Substitutions in a nanobody against a helix-turn-helix protein

Our target is a DNA-binding helix-turn-helix protein from Weissella: MQLGEKITKLRQKMRMNQGEFARLIHVHQSTVSRYERNHIRPDTDTLLILSSLAEVSIHEFLSNRGE

Our starting nanobody, numbered sequentially along its chain, is: EVQLVESGGGLVQPGGSLRLSCAASGSISKFTLTAWYRQAPGKGRELVAGIIARHIIRYADSVKGRFTISRDNAKNTLYLQMNSLRPEDTAVYYCAFYRLSRETDEPTQYWGQGTLVTVSS

Predicted complex (target, then binder):
């Protein structure tokens, strides 16, 4: 599973739309859309927040293994 | 099932302070996000402050420096200390707790009924 798909799955598990999720992780809504489509990669600070929300390490969050 | 009950709202003058509490009927340590939201009349609900995982804290820009979120896992309570209140802080404040669904149909989010904060002279 690519990183963008993991981000989409995380957001959907939290039942947030992209705007709500963008405010939570402190980015613009368009940035969330670009993350989810794999157009841009989150920076290290954002990856820490995402992995913390997903309750896994950054290494595990970045892995290509899907569940 | 976890139930959330907010308290501490009320009428306060500009510049005043209020402390909101959100008491949970069960353990809150399992939630990946514990947060306060607010909804002013005629507006959408917005994030005010949240605690992600153990101690990652996020604030809306409009409340940064004036509000402080905290929680007490032993008392299963989330708090919001609101200082330097302004009329634009007038809203119904809700607590919300989120966890990731694992292998069941259990709810991933829980919401309180809200507590009204009115800031007016």
């Amino acid at each position: 599973m690519q990183l963008g798909e993991k981000i989409t799955k995380l957001r959907q598990k939290m039942r947030m739309n992209q705007g709500e999720f963008a405010r939570l992780i402190h980015v613009h809504q368009s940035t969330v859309s670009r993350y989810e489509r794999n157009h841009i990669r989150p920076d290290t600070d954002t990856l820490l927040i995402l992995s913390s929300l997903a309750e896994v390490s950054i290494h595990e969050f970045l892995s290509n293994r899907g569940e | 099932e976890v139930q959330l009950v907010e308290s501490g709202g009320g009428l306060v003058q500009p510049g005043g302070s209020l402390r909101l509490s959100c008491a949970a009927s069960g353990s809150i340590s399992k939630f990946t996000l514990t947060a306060w939201y607010r909804q002013a009349p005629g507006k959408g609900r917005e994030l005010v402050a949240g605690i992600i995982a153990r101690h990652i804290i996020r604030y809306a820009d409009s409340v940064k420096g004036r509000f402080t979120i905290s929680r007490d896992n032993a008392k299963n309570t989330l708090y919001l200390q609101m200082n330097s209140l302004r009329p634009e802080d007038t809203a119904v404040y809700y607590c919300a707790f989120y966890r990731l669904s694992r292998e069941t149909d259990e709810p991933t989010q829980y919401w309180g009924q809200g507590t009204l904060v009115t800031v007016s002279s």

Every structure and every change in binding here comes from prediction, and none from measurement.

1. We begin with E106V, in the nanobody's CDR3, which is predicted to leave binding about the same. Neither the glutamate nor the valine keeps up a contact with the target, so trading a charge for a small hydrophobic group seems to matter little in this setting. The starting sequence remains our working design, the best so far and the one on which each mutant is built.

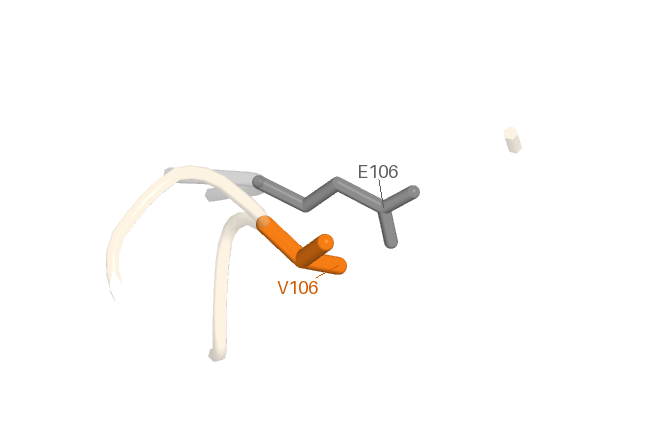
The E106V site, with no target residue near enough to draw; close-ups show the old side chain in gray, the new one in orange and any target residues in blue. The close-ups each come from a single predicted structure, whose polar contacts are dashed; only those that persist from model to model count as bonds in the text.

2. The substitution I52W, in CDR2, is predicted to diminish binding. The isoleucine rests against L24, S52 and L53, all in helices of the target. With tryptophan, the nanobody cannot be placed reliably, so we have no new contacts to inspect. A reasonable guess is that the double ring is too bulky for a spot that accommodates isoleucine. We keep I52.

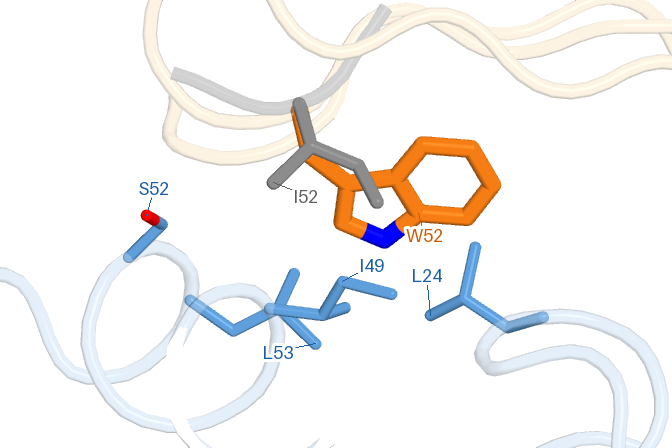
I52W, with the mutant laid onto the earlier design's pose, beside target residues L24, I49, S52 and L53.

3. Now we combine L33M in CDR1 with Y98I and Q109E in CDR3, and predicted binding is greatly diminished. In the working design, L33 touches the target's M14 and L24, Y98 touches its M14 and M16, and Q109 lies against its R15. The mutant yields no trustworthy bound structure. Reshaping two side chains on the same hydrophobic patch may spoil the fit, but we cannot assign the loss to any one of the three substitutions. None is kept.

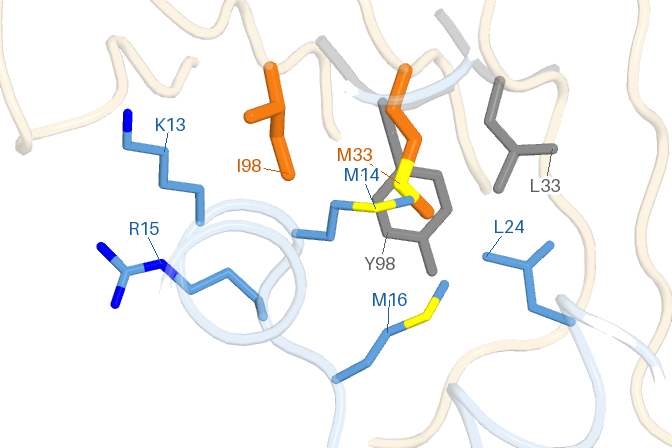
L33M and Y98I, shown with target residues K13, M14, R15, M16 and L24.

4. This mutant carries T32D and L33V in CDR1 and I52R in CDR2. Together they are predicted to diminish binding severely. The binder's T32 ordinarily hydrogen-bonds to the backbone of target L53 and sits against target E55, while its L33 and I52 cover mostly hydrophobic surface. Where the mutant would sit is uncertain. Aspartate could repel E55, valine could fall short of leucine's reach, and arginine could bring a charge among the target's leucines. We cannot separate these possibilities, and the working design stands.

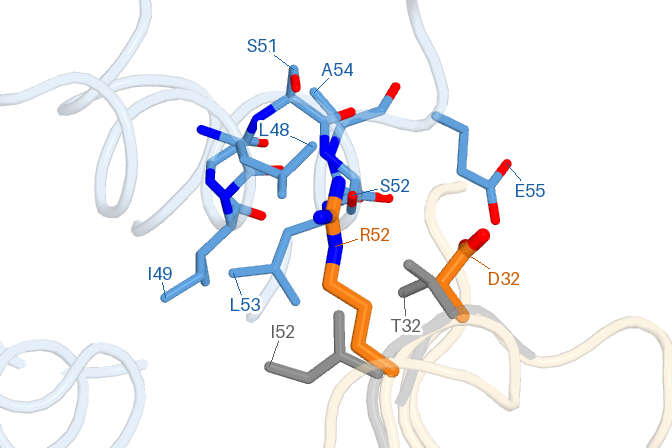
I52R and T32D, with the mutant laid onto the earlier design's pose, along target residues L48 through E55.

5. On its own, Y98G in CDR3 is predicted to diminish binding sharply. The tyrosine lies against the target's M14 and M16, and methionines are good partners for an aromatic ring. Glycine removes the side chain and loosens the backbone, and no convincing complex emerges. We can infer that covering these methionines matters a good deal, and we retain the tyrosine.

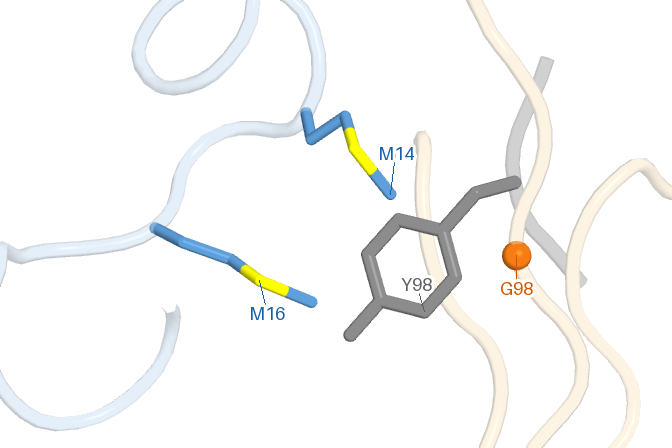
Y98G, next to the target's M14 and M16.

6. In CDR2, R58T is predicted to boost binding. The arginine leans on the target's I49, whereas the threonine forms a hydrogen bond to the backbone of the target's L24, a residue already touched by the binder's L33, L47 and I52. A short polar side chain with a definite partner probably suits this spot better than a long, charged one beside an isoleucine. R58T enters the working design.

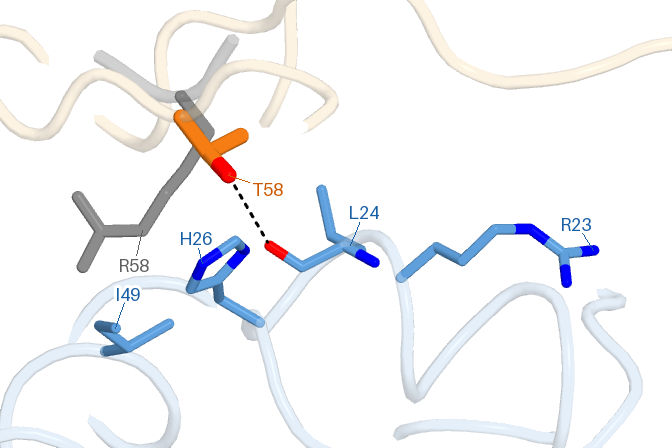
R58T among target residues R23, L24, H26 and I49.

7. With I56V, also in CDR2, the prediction is diminished binding. The isoleucine reaches L48 and I49 on a target helix. Valine, one carbon smaller, only grazes the target's I49 and S52. The chemistry is nearly unchanged, so the likely issue is that the shorter side chain cannot span the gap. We stay with I56.

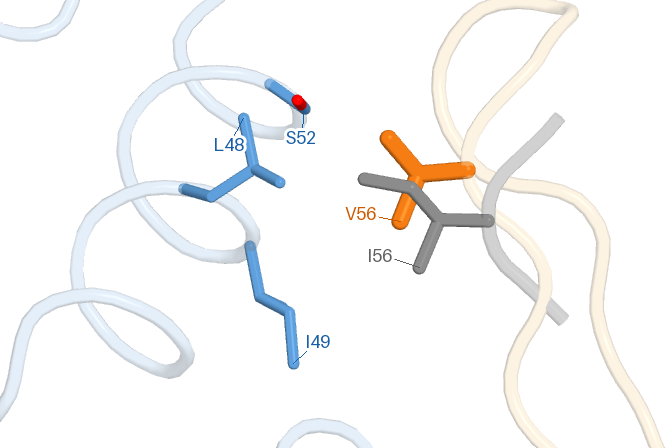
I56V, facing the target's L48, I49 and S52.

8. Next comes L33F in CDR1, which is predicted to diminish binding greatly. Leucine contacts the target's M14 and L24, and phenylalanine keeps both while adding M16. Elsewhere, the binder's Q109 comes to rest on target R15, and its D61 loses a hydrogen bond to target H26. These contacts do not readily explain so large a loss, although the rigid ring may nudge the nanobody out of its preferred position. Touching more of the target need not mean fitting it better. The leucine stays.

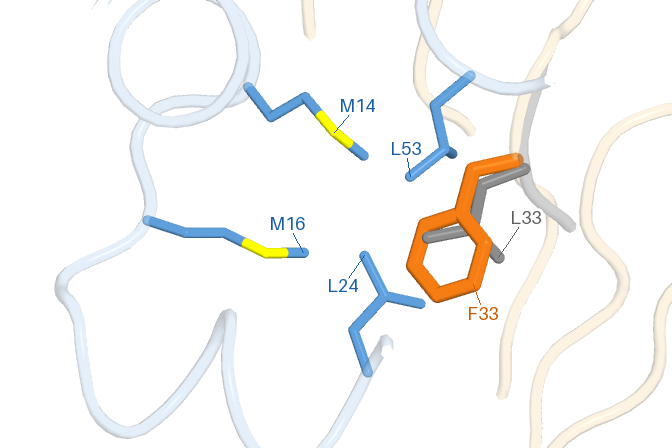
L33F, with target residues M14, M16, L24 and L53.

9. The CDR2 substitution A53G is expected to boost binding. The alanine only brushes the target's S52, and the glycine has no lasting contact, so the visible gains lie elsewhere. The binder's T32 recovers its hydrogen bond to the backbone of target L53, and its Q109 bonds to the backbones of target M14 and R15. Losing a methyl group, or gaining backbone freedom, may let the nanobody settle more comfortably. We carry A53G forward.

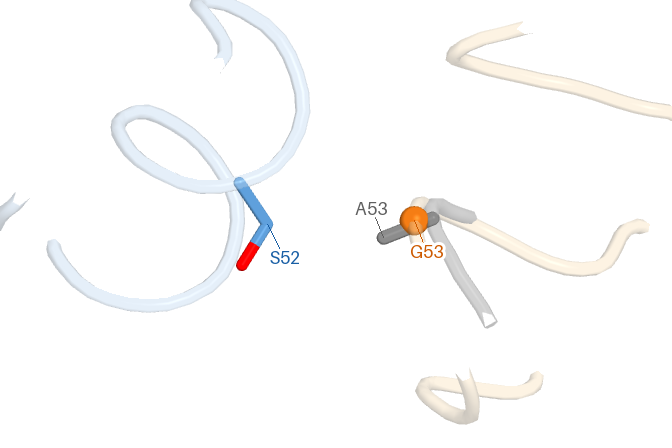
A53G, near the target's S52.

10. For D105P, in CDR3, we see a predicted boost in binding. Neither aspartate nor proline engages the target consistently. Along the loop, however, L100 gains contact with target E55, and S101 settles against target K13, forming a hydrogen bond between their backbones. Proline restricts the backbone, so it plausibly favors a loop shape that presents these neighbors well. D105P joins the working design.

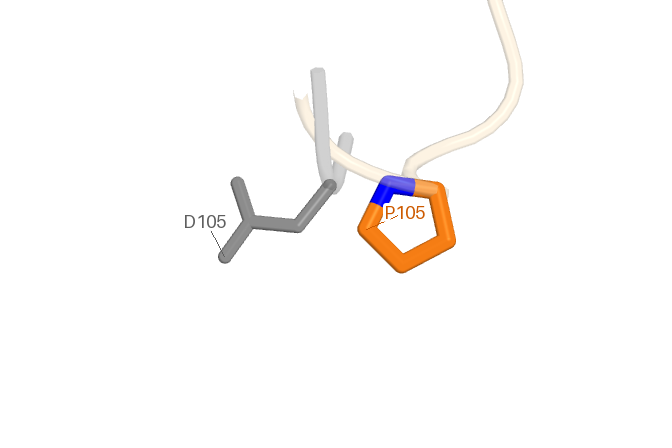
The D105P site, with no target residue within drawing distance.

11. We now make T32Y in CDR1 together with L100V and T108S in CDR3, a set predicted to diminish binding steeply. Beforehand, T32 touches the target's M14 and E55 and bonds to its L53 backbone, L100 touches its A54 and E55, and T108 touches its R15. Afterward, there is no dependable placement of the nanobody. Tyrosine could be too large for the threonine's place, but the two smaller side chains could also contribute. We set this mutant aside.

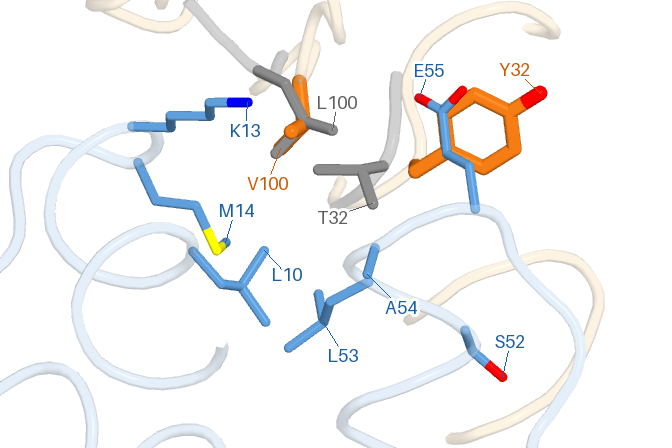
L100V and T32Y, with target residues including K13, M14, L53, A54 and E55.

12. We return to E106V, now in the current working design, where it is predicted to diminish binding. The glutamate has no persistent partner, and the valine merely skims target R15. Meanwhile, the binder's L100 loses contact with target E55, and its S101 loses both its packing and its backbone bond with target K13. These are the contacts that arrive with D105P. A substitution that is neutral in the starting sequence may thus be costly once there is a favorable loop shape to disturb. We keep E106.

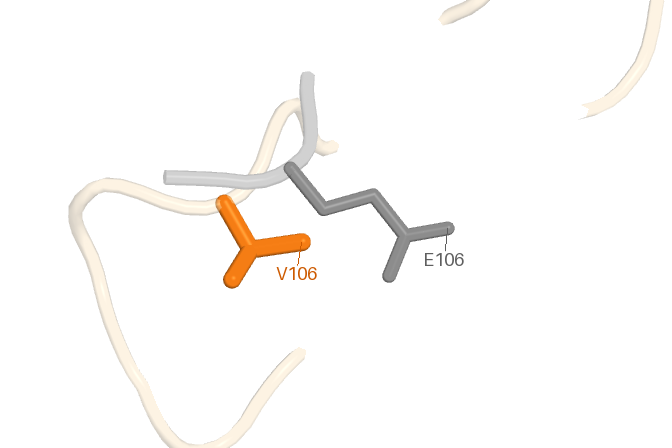
E106V in the working design, with no target residue close enough to appear.

13. This mutant combines Y98W, L100V and P107A, all in CDR3, and is predicted to boost binding. Tryptophan covers the target's M14 and M16 as tyrosine does, and adds a hydrogen bond to the M14 backbone. Valine preserves leucine's contacts with target A54 and E55. Where P107 has no regular contact, A107 lies against target K13 and bonds with it backbone to backbone, perhaps helped by the backbone NH that proline lacks.

The rest of the binder adjusts too. T32 trades its bond to the target's L53 backbone for one to target E55, and T58 gains packing and a renewed backbone bond at target L24. L33 lets go of target M14, and S101 loses its backbone-to-backbone bond with target K13. We adopt all three substitutions without being able to credit any one. Notice that L100V also appears in mutant 11, so a group's result says little about each member.

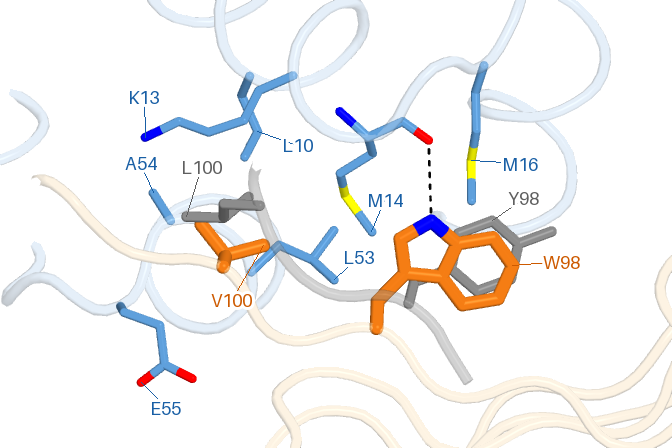
L100V and Y98W, with target residues including K13, M14, M16, A54 and E55.

14. Staying in CDR3, P105F diminishes predicted binding. The proline makes only glancing contact with target K13, while phenylalanine spreads over the target's K6, K9, L10, K13 and A54. The binder's I56, R102 and E106 also gain contacts, with target L48, E55 and K13 respectively. Yet its V100 leaves target A54 and E55, and its S101 backbone loses a hydrogen bond to target K13. The new packing apparently does not repay the loss of the loop arrangement that proline supports. P105 stays.

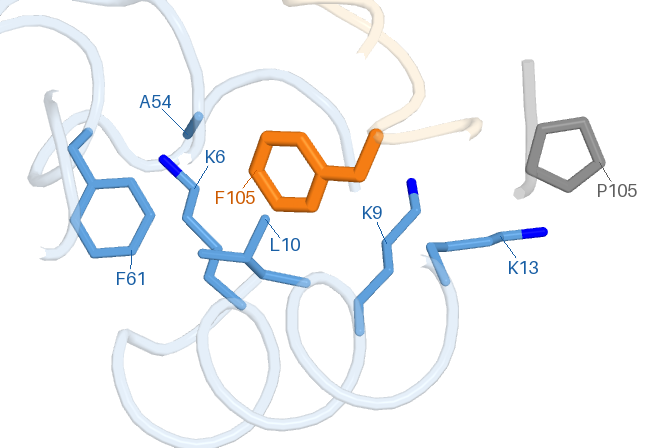
P105F, with the old binder laid onto the new pose, beside target residues K6, K9, L10, K13, A54 and F61.

15. Take T32R in CDR1 with R102Y and Q109L in CDR3: binding is predicted to diminish markedly. At binder position 32, threonine's hydrogen bond to target E55 gives way to an arginine bond to the backbone of target S52, and the arginine touches E55 without forming a salt bridge. R102 has a salt bridge with target E60 and rests on target V56, whereas tyrosine only brushes target K13. Leucine cannot reproduce Q109's bond to the backbone of target M14, and the binder's V100 loses its contacts as well. Several polar links vanish together and may share the blame. The working design is unchanged.

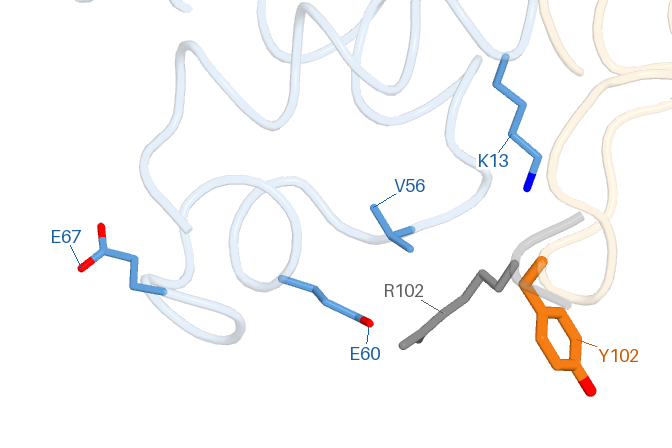
R102Y, shown with the target's K13, V56, E60 and E67.

16. The single substitution T32I, in CDR1, is expected to diminish binding. Isoleucine still touches the target's L53 and E55, but it has no hydroxyl to bond with E55. The binder's T58 also loses its packing against target L24, and its V100 parts from target A54 and E55. Since threonine and isoleucine are both branched near the backbone, the comparison suggests that the hydroxyl matters, though the added bulk may count too. We retain T32.

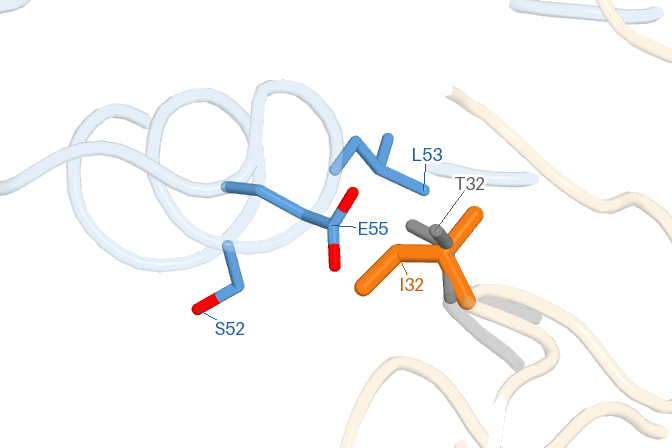
T32I, alongside target residues S52, L53 and E55.

17. With A107Q, in CDR3, binding is predicted to diminish. Alanine nestles against target K13 and shares a backbone hydrogen bond with it, while glutamine holds no stable contact. The binder's L33 regains target M14, but its T58 loses packing at target L24 and its V100 at target A54 and E55. Glutamine has the same backbone groups as alanine, so its longer side chain probably hinders the loop's close approach. We keep A107.

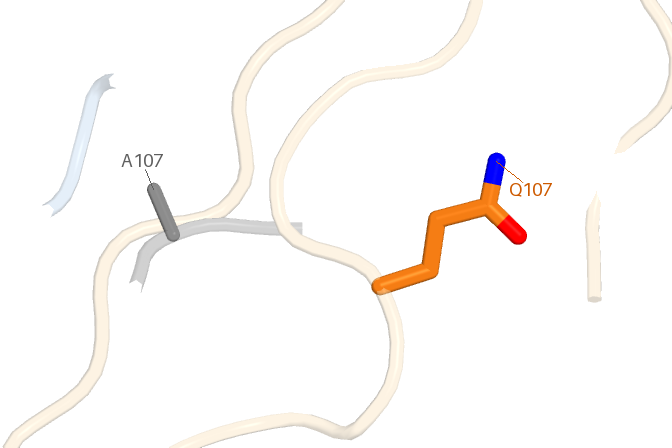
A107Q, with the old binder laid onto the new pose and no target residue near enough to show.

The best design overall carries A53G, R58T, Y98W, L100V, D105P and P107A. It is predicted to bind far better than the starting nanobody, and its interface is modelled with confidence. Its sequence is: EVQLVESGGGLVQPGGSLRLSCAASGSISKFTLTAWYRQAPGKGRELVAGIIGRHIITYADSVKGRFTISRDNAKNTLYLQMNSLRPEDTAVYYCAFWRVSRETPEATQYWGQGTLVTVSS

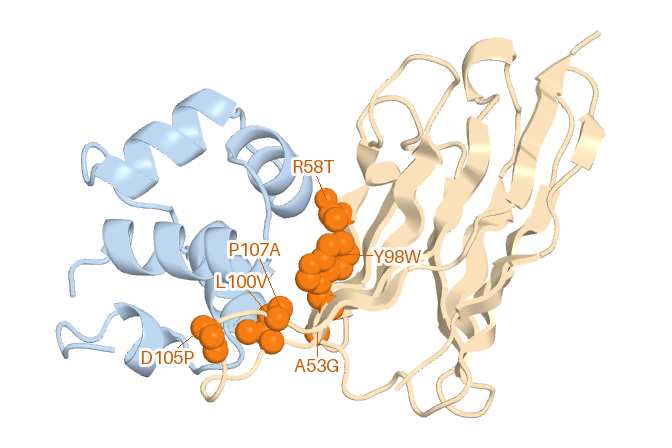
The whole final complex, with the target in pale blue, the binder in pale orange and the side chains that differ from the start as orange spheres.

So what does this target want from a binder? The predictions favor hydrophobic side chains of well-matched size. A large aromatic at binder position 98 covers the target's M14 and M16. The binder's L33, I52 and framework L47 gather around target L24, and its I56 has the length to reach target I49.

Around that patch, they favor polar side chains with specific partners: threonine at 32 for target E55, threonine at 58 for the target's L24 backbone, and glutamine at 109 for its M14 backbone. Salt bridges join binder R102 to target E60 and binder E106 to target R15. Loop shape appears to matter as well, with glycine favored at binder position 53, proline at 105 and a small alanine at 107. In that arrangement, the CDR3 backbone bonds to target K13 while V100 rests on target A54 and E55.

The predictions argue against bulky rings at binder positions 33 and 52, stripping the side chain from 98, shortening 56 and giving up the threonine at 32. They also discourage CDR3 substitutions that pull position 100 off the target, even when those substitutions bring new contacts of their own.